User: I have a nanobody designed against CysQ, a 3'(2'),5'-bisphosphate nucleotidase from Alphaproteobacteria.

Target: MGMMKDDAALLAFFEELAVAAGLEIMRYYEAGCEVEQKSDDTPVTAADRAAESIILDGFARAGLGTPCVSEEAASSGVIPACDAGGFLLVDPLDGTREFIARRPDFTVNIGLIRDGAPALGVVFAPARNLLYSGRPGVAYEVALVDGKMAERREIRVRSMRTPPAIVASRSHLTDETRAFINRHEGAETVSIGSSLKFCIIARGDADLYPRFGRTMQWDTAAGDAVLRAAGGRALTVEGEPLTYGPKGGGQGLDAFASPHFIAEGASA

Starting nanobody: EVQLVESGGGVVQPGGSLRLSCVASRIDISSTWMAWYRQTPGNQRDWLATILPWGLTFYADSVKGRFTVSRDNAKNTVYLQMNSLRPEDTALYYCRDSNEKYWGQGTLVTVSS

Computed backbone of the complex, before any changes:
């Protein structure tokens, strides 16, 4: 298969895997709604593993030799050697708190890294029936209708408004993130979970996403790819684009921690 | 072409202070991330401080509490106030525009007794 040479074909393949994984997650999500207070941690764990298996099996059947770092495998100590030539970052269920709380904000994240940068990304919110994807130069929003992807719509960041619309997590904010928000008098704050925070900037509905708390590369890579494809960027506080791959000085999972960052749409 | 011109460097004793300036031309810093870096011979440039268009600032741990970045949009100028200087602060200091990745020529700070 020459799929690795054709970004559009490869992106479509990732979209199909994300949908398949997300539909499987919904089986667990719906069963949890019917079961009172039992094994909430267990159903979430089973959903993560089932979604991961669908994605990894899909890569294997397609003959992708690309190394894949996925959250569940990495947490169990399985981290392949990653080089500058490329690797995949997968979070099969991003937003466990949203999943448990029955909020529809959880996502399937698939990202392809080339030369330390996120080249392709898919973020699928199965409970919202919305998929976001990006490849160099173009980003899409796709609705699902009856479990099938509808026509893609191209999306793009907007010029920053004054005051900006700021995306933040619903959960506890760090003092630094709160300080950021407080310096923007009158700014609208949009609360949403998971990698969807990147996607609402990518679609032009918000302007800034500050993250001054712990997060992992598999939580950011796919959304960052969609955002860059839509004309935005995610910058460290030094002003550098986020980069991906194991970081020196970290061991195991800590090698894949993401630095603090601010994601943004277009400059004014 | 965008130009960033640093000034204000010099020789100062340990414990002393200096104020660096970075004057920008052909770029409007009011909508741009601006940052200060320094470089010693044989080393990569080290990030020191960033100031956002809205005035929020970030600092490297090595200078937090001693250095203060600020801006004057009317003069299209960014400043670095450096207090409690130490010999290890001896370096060539650069300002930078993160949007366009432009660098200044640098201004030399020497901290010695």
């Amino acid at each position: 298969m020459g799929m690795m040479k054709d970004d559009a074909a490869l992106l479509a393949f990732f979209e199909e895997l994300a949908v398949a994984a997300g539909l499987e997650i919904m089986r667990y999500y719906e069963a949890g709604c019917e079961v009172e207070q039992k094994s909430d941690d267990t159903p979430v764990t089973a959903a993560d593993r089932a979604a991961e298996s669908i994605i990894l099996d899909g890569f294997a059947r397609a003959g992708l030799g690309t190394p894949c770092v996925s959250e569940e495998a990495a947490s169990s100590g399985v981290i392949p050697a990653c080089d500058a030539g490329g690797f995949l970052l997968v979070d099969p269920l991003d937003g466990t708190r949203e999943f448990i709380a029955r909020r529809p904000d959880f996502t399937v994240n698939i990202g392809l890294i080339r030369d330390g940068a996120p080249a392709l990304g898919v973020v699928f919110a199965p409970a919202r029936n919305l998929l976001y994807s990006g490849r160099p130069g173009v980003a899409y929003e796709v609705a699902l209708v009856d479990g099938k992807m509808a026509e893609r719509r191209e999306i793009r960041v907007r010029s920053m408004r004054t005051p900006p619309a700021i995306v933040a997590s619903r959960s506890h904010l760090t003092d630094e993130t709160r300080a950021f928000i407080n310096r923007h008098e009158g700014a609208e704050t949009v609360s949403i979970g998971s990698s969807l925070k990147f996607c609402i900037i990518a679609r032009g509905d918000a302007d800034l996403y500050p993250r001054f708390g712990r997060t992992m590369q598999w939580d950011t890579a796919a959304g960052d790819a969609v955002l860059r494809a839509a004309g935005g960027r995610a910058l460290t506080v030094e002003g550098e684009p986020l980069t991906y791959g194991p970081k020196g000085g970290g061991q195991g999972l800590d090698a894949f921690a993401s630095p603090h960052f601010i994601a943004e749409g277009a400059s004014a | 072409e965008v130009q960033l011109v640093e000034s204000g460097g010099g020789v100062v004793q340990p414990g002393g202070s200096l104020r660096l300036s970075c004057v920008a031309s052909r770029i409007d810093i009011s909508s741009t991330w601006m940052a200060w870096y320094r470089q010693t011979p044989g080393n990569q440039r080290d990030w020191l401080a960033t100031i956002l268009p809205w005035g929020l600032t970030f600092y490297a741990d090595s200078v937090k509490g001693r250095f203060t970045v600020s801006r004057d949009n009317a003069k299209n100028t960014v400043y670095l106030q450096m207090n409690s200087l130490r010999p290890e602060d001896t370096a060539l200091y650069y300002c930078r525009d993160s949007n366009e990745k432009y660098w200044g020529q640098g201004t030399l700070v020497t901290v010695s007794s």

How does it sit on the target?

Expert: Every structure and binding outcome here is a computed prediction, and none comes from an experiment. Residues are numbered sequentially along each chain, not by an antibody scheme.

The nanobody gathers aromatic side chains around the target's V237 loop. W33 in CDR1 lies against target L235, V237, G239 and I262, framework W47 against V237 and E238, and F58 in CDR2 against F212, V237 and I262. Binder T50 and Y37 hydrogen-bond to that loop's backbone at V237 and E238, respectively.

Also in CDR2, W54 covers target M160, H184 and L208, while L56 rests on the helix bearing F180 and R183. In CDR3, R96 and K101 form salt bridges with target E240, and N99 hydrogen-bonds to target R233.

User: What does T32V+F58Y do?

Expert: Computed binding goes down. Binder T32 in CDR1 has no steady contact, whereas F58 sits in a hydrophobic patch where tyrosine would add a hydroxyl. The mutant has no reliable pose, so neither substitution can be singled out. The starting design remains the incumbent, the best so far.

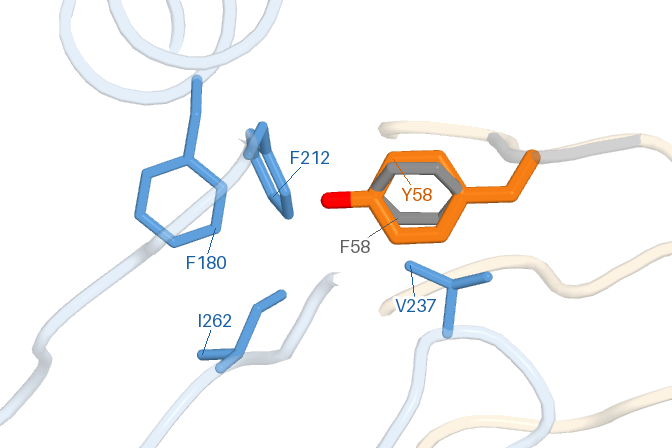
F58Y laid onto the earlier pose, with the old side chain gray, the new one orange and target F180, F212, V237 and I262 blue. The close-ups each come from a single predicted structure, whose polar contacts are dashed; the text counts only contacts that most of the models share.

User: And F58Y+R96K?

Expert: This pair also sends computed binding down. Lysine keeps the charge that binder R96 offers target E240, but has less reach and fewer hydrogen-bond donors. That could matter, though the pose is uncertain and F58 changes too.

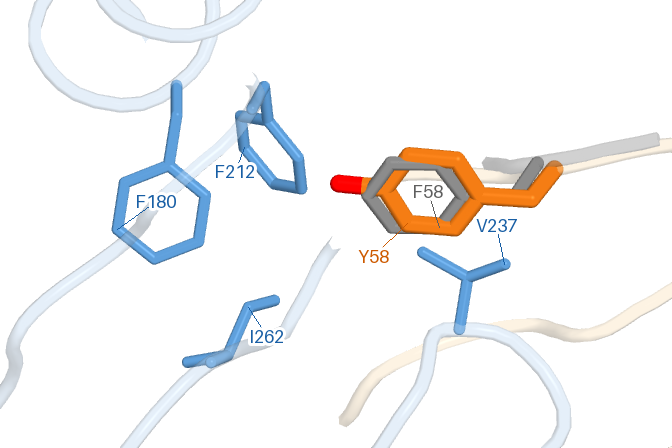
F58Y with target F180, F212, V237 and I262.

User: How about N99D?

Expert: Computed binding falls. Aspartate could in principle turn binder N99's hydrogen bond with target R233 into a salt bridge, but the mutant cannot be placed with confidence, and the contacts do not explain the loss.

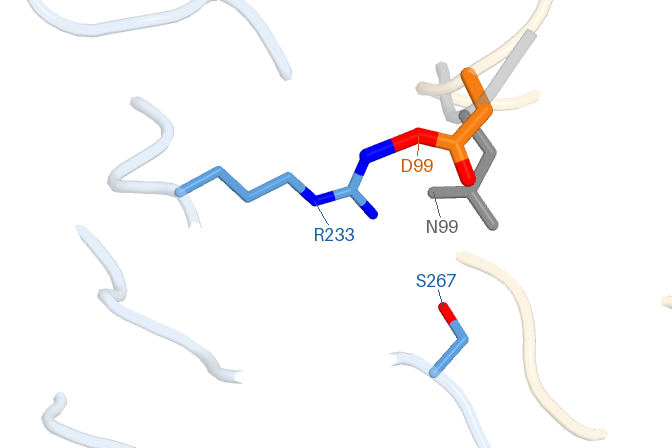
N99D beside target R233 and S267.

User: What happens with G55W?

Expert: It lowers computed binding. Binder G55 in CDR2 only grazes target R183, and no dependable pose emerges with tryptophan. The large ring may crowd the site, or the loop may need glycine's backbone freedom.

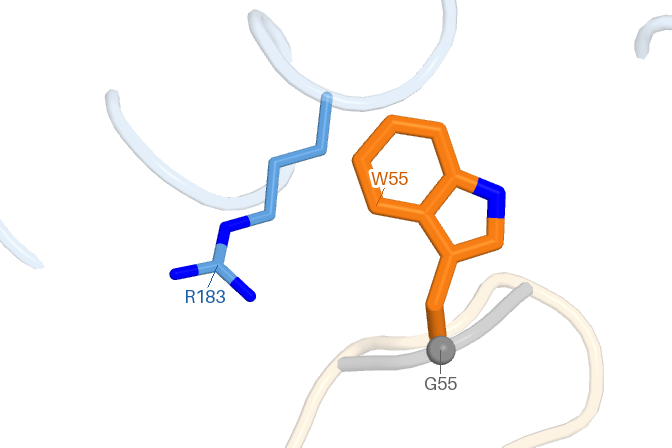
G55W near target R183.

User: What about L56R?

Expert: Computed binding goes down. Binder L56 leans on target F180 and R183, so arginine would bring a positive charge close to another. Repulsion is a reasonable inference, although there is no trustworthy pose to show it.

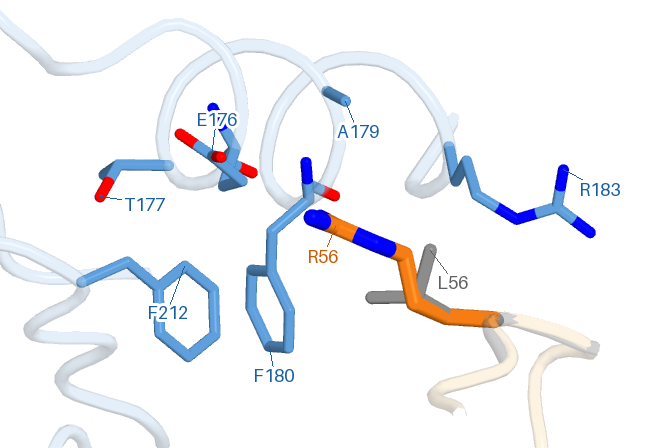
L56R laid onto the earlier pose, with target residues including F180, R183 and F212.

User: How does W33H+G55M fare?

Expert: Computed binding drops, so the starting design is still the incumbent. Histidine is smaller and more polar than binder W33 and would probably cover target L235, V237 and I262 less well, while methionine adds bulk near target R183. The pose is unresolved, and either could be responsible.

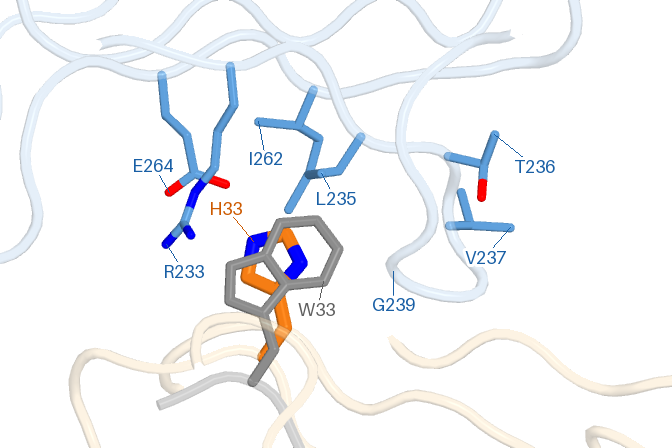
W33H among target residues including L235, V237, G239 and I262.

User: And L56D?

Expert: Computed binding goes up by a large margin. Where leucine simply lies against target F180 and R183, binder D56 keeps the F180 contact, forms a salt bridge with R183 and hydrogen-bonds to H184. Together with the loss for arginine, this suggests that the site rewards a negative charge. This mutant becomes the incumbent, and L56D is carried forward.

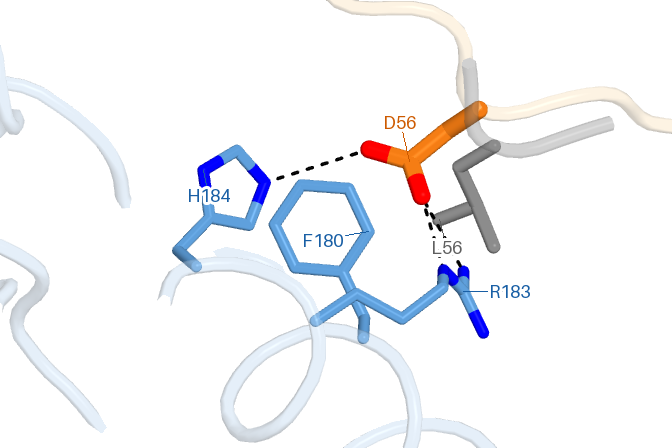
L56D with target F180, R183 and H184.

User: What does W33Y do to that design?

Expert: It takes computed binding down. Tyrosine keeps target L235 and G239 and gains packing and a hydrogen bond with E264, while binder S98 settles against target G239. However, tryptophan's contacts with target V237 and I262 disappear. The broader ring's hydrophobic coverage seems worth more than those gains, and W33 stays.

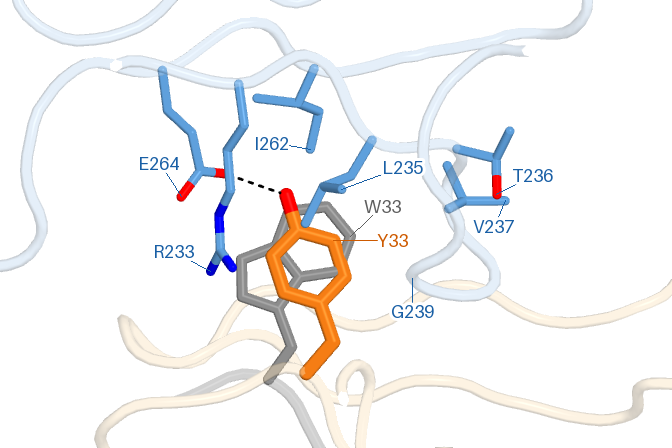
W33Y among target residues including L235, V237, G239, I262 and E264.

User: How about S31R?

Expert: Computed binding is about unchanged. Binder S31 in CDR1 has no lasting contact, and arginine merely brushes target A268, probably too little to matter. The substitution is not kept.

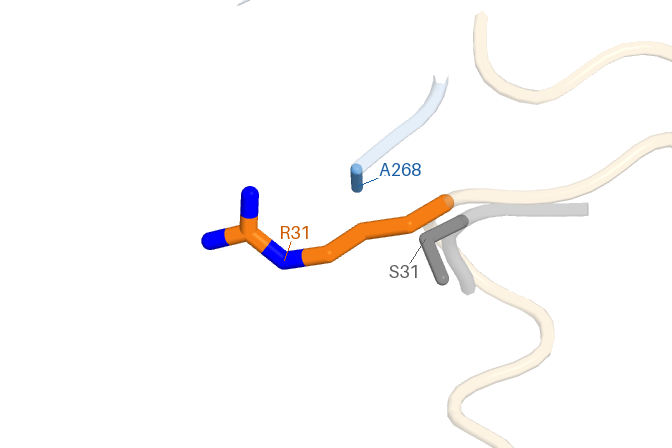
S31R near target A268.

User: And N99V?

Expert: Computed binding stays roughly level. Binder N99's hydrogen bond to target R233 gives way to a glancing touch from valine, which suggests that this bond contributes little overall. The incumbent keeps N99.

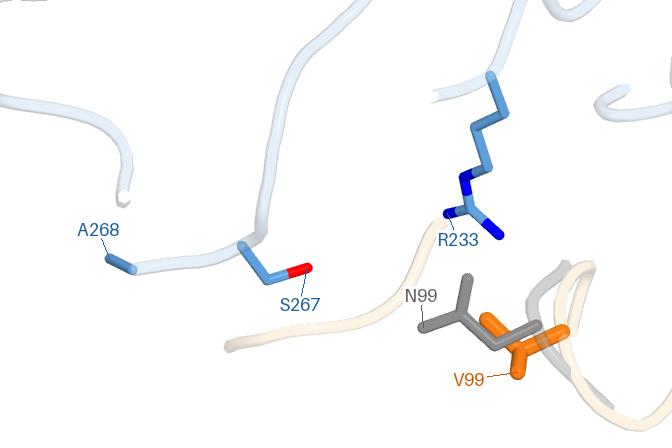
N99V with target R233, S267 and A268.

User: What comes of P53V+D56V?

Expert: Computed binding goes down sharply. Valine cannot make binder D56's salt bridge to target R183 or its side-chain hydrogen bonds, and the mutant finds no convincing pose. That fits a need for the acid, but binder P53, despite having no steady contact, may help shape CDR2, so the loss could be shared.

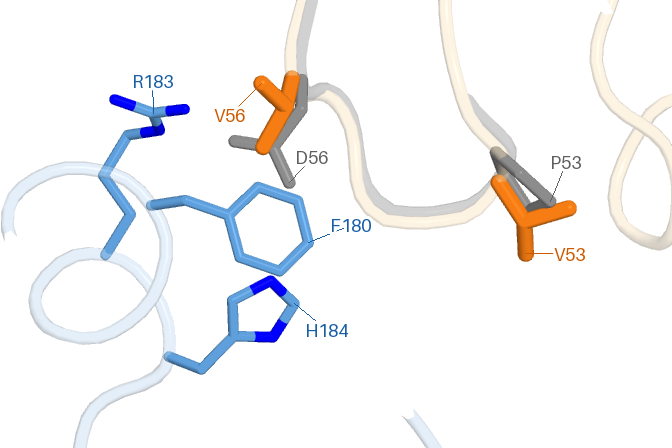
P53V+D56V laid onto the earlier pose, with target F180, R183 and H184.

User: What about F58Y by itself?

Expert: There is little change in computed binding. Tyrosine meets target F212, V237 and I262 just as phenylalanine does, though binder D56 loses its contact with target F180 and its hydrogen bond to H184. Either ring appears acceptable in this background, and the incumbent retains F58.

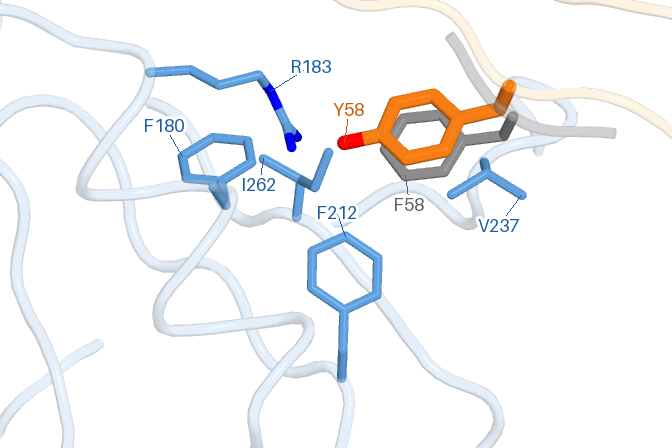
F58Y with target F180, R183, F212, V237 and I262.

User: How does T50I+S98A fare?

Expert: It brings a large drop in computed binding. Isoleucine lacks the hydroxyl with which binder T50 can bond to the backbone of target V237, while binder S98 in CDR3 only skims target R233 and G239. Losing that bond is a plausible cause, but the pose is unreliable and neither substitution is tried alone.

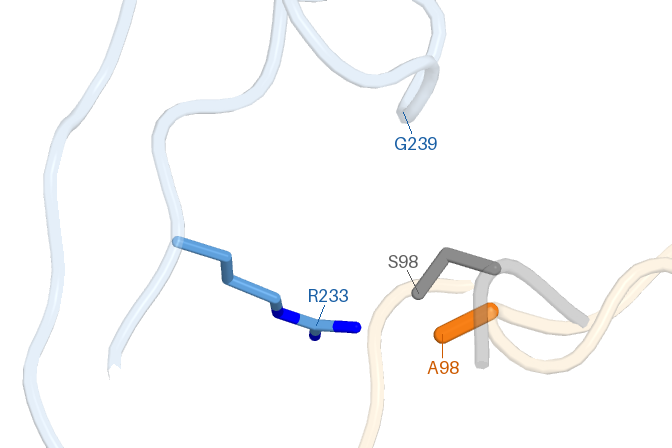
S98A laid onto the earlier pose, with target R233 and G239.

User: And W54T+N99D?

Expert: Computed binding goes up. In the incumbent, binder W54 spreads over target M160, F180, H184 and L208 and hydrogen-bonds to H184, whereas threonine just rests against H184. Meanwhile, binder D99 replaces a hydrogen bond to target R233 with a salt bridge, and binder W33 gains contact with target E264.

The charge pair may help, but N99D alone lowers computed binding in the starting design, so its effect may depend on T54 or D56, or the gain may come from W54T. Both substitutions pass into the new incumbent.

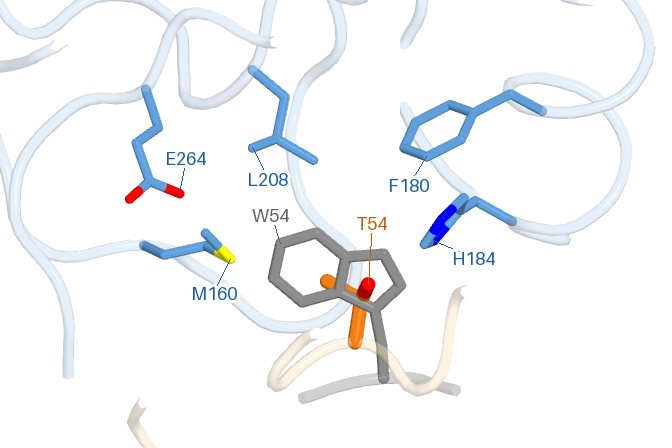
W54T with target M160, F180, H184, L208 and E264.

User: What does S98V do?

Expert: It raises computed binding and is carried forward. Binder S98 now lies against target G239, and valine does the same, so the contacts alone do not explain the gain. A branched nonpolar side chain may fit more snugly over the backbone that glycine leaves exposed.

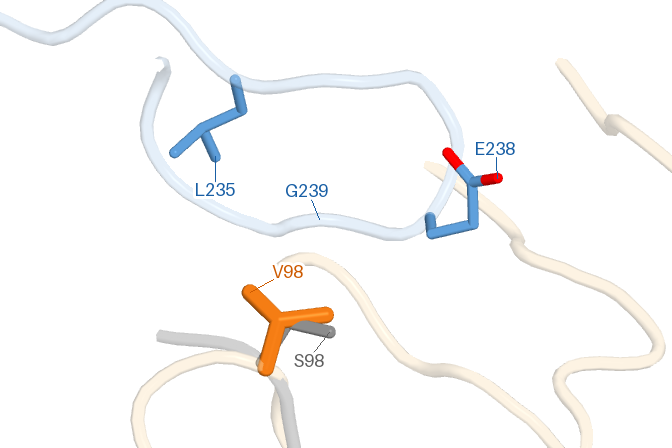
S98V with target L235, E238 and G239.

User: Which design is best overall?

Expert: The one carrying W54T+L56D+S98V+N99D. Its computed binding is far above that of the starting design, and its interface is predicted with confidence.

Final nanobody: EVQLVESGGGVVQPGGSLRLSCVASRIDISSTWMAWYRQTPGNQRDWLATILPTGDTFYADSVKGRFTVSRDNAKNTVYLQMNSLRPEDTALYYCRDVDEKYWGQGTLVTVSS

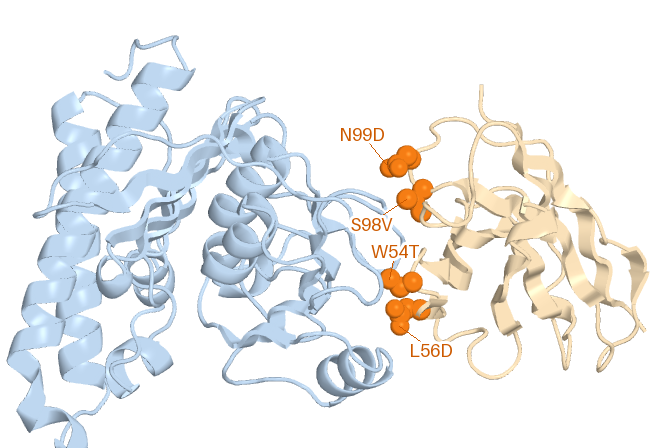
The whole final complex, with the target pale blue, the binder pale orange and the side chains of W54T+L56D+S98V+N99D as orange spheres.

User: What does this target want from a binder?

Expert: The predictions favor an aromatic core flanked by complementary charges. Binder W33, W47 and F58 cover the surface around target V237, with T50 bonding to its backbone. Tryptophan is preferred to tyrosine at position 33, while 58 accepts phenylalanine or tyrosine when D56 is present.

The clearest gain comes from aspartate at binder position 56, facing target R183 and H184. In CDR3, R96 pairs with target E240, and valine is favored over serine at 98, against target G239. Binder D99 pairs with target R233, but is supported only alongside the smaller T54 and with D56 in place.

The predictions argue against arginine at binder position 56, tryptophan in place of G55 and a smaller ring at 33. They also counsel against swapping T50 or D56 for hydrophobic residues, although those large losses come from double mutants.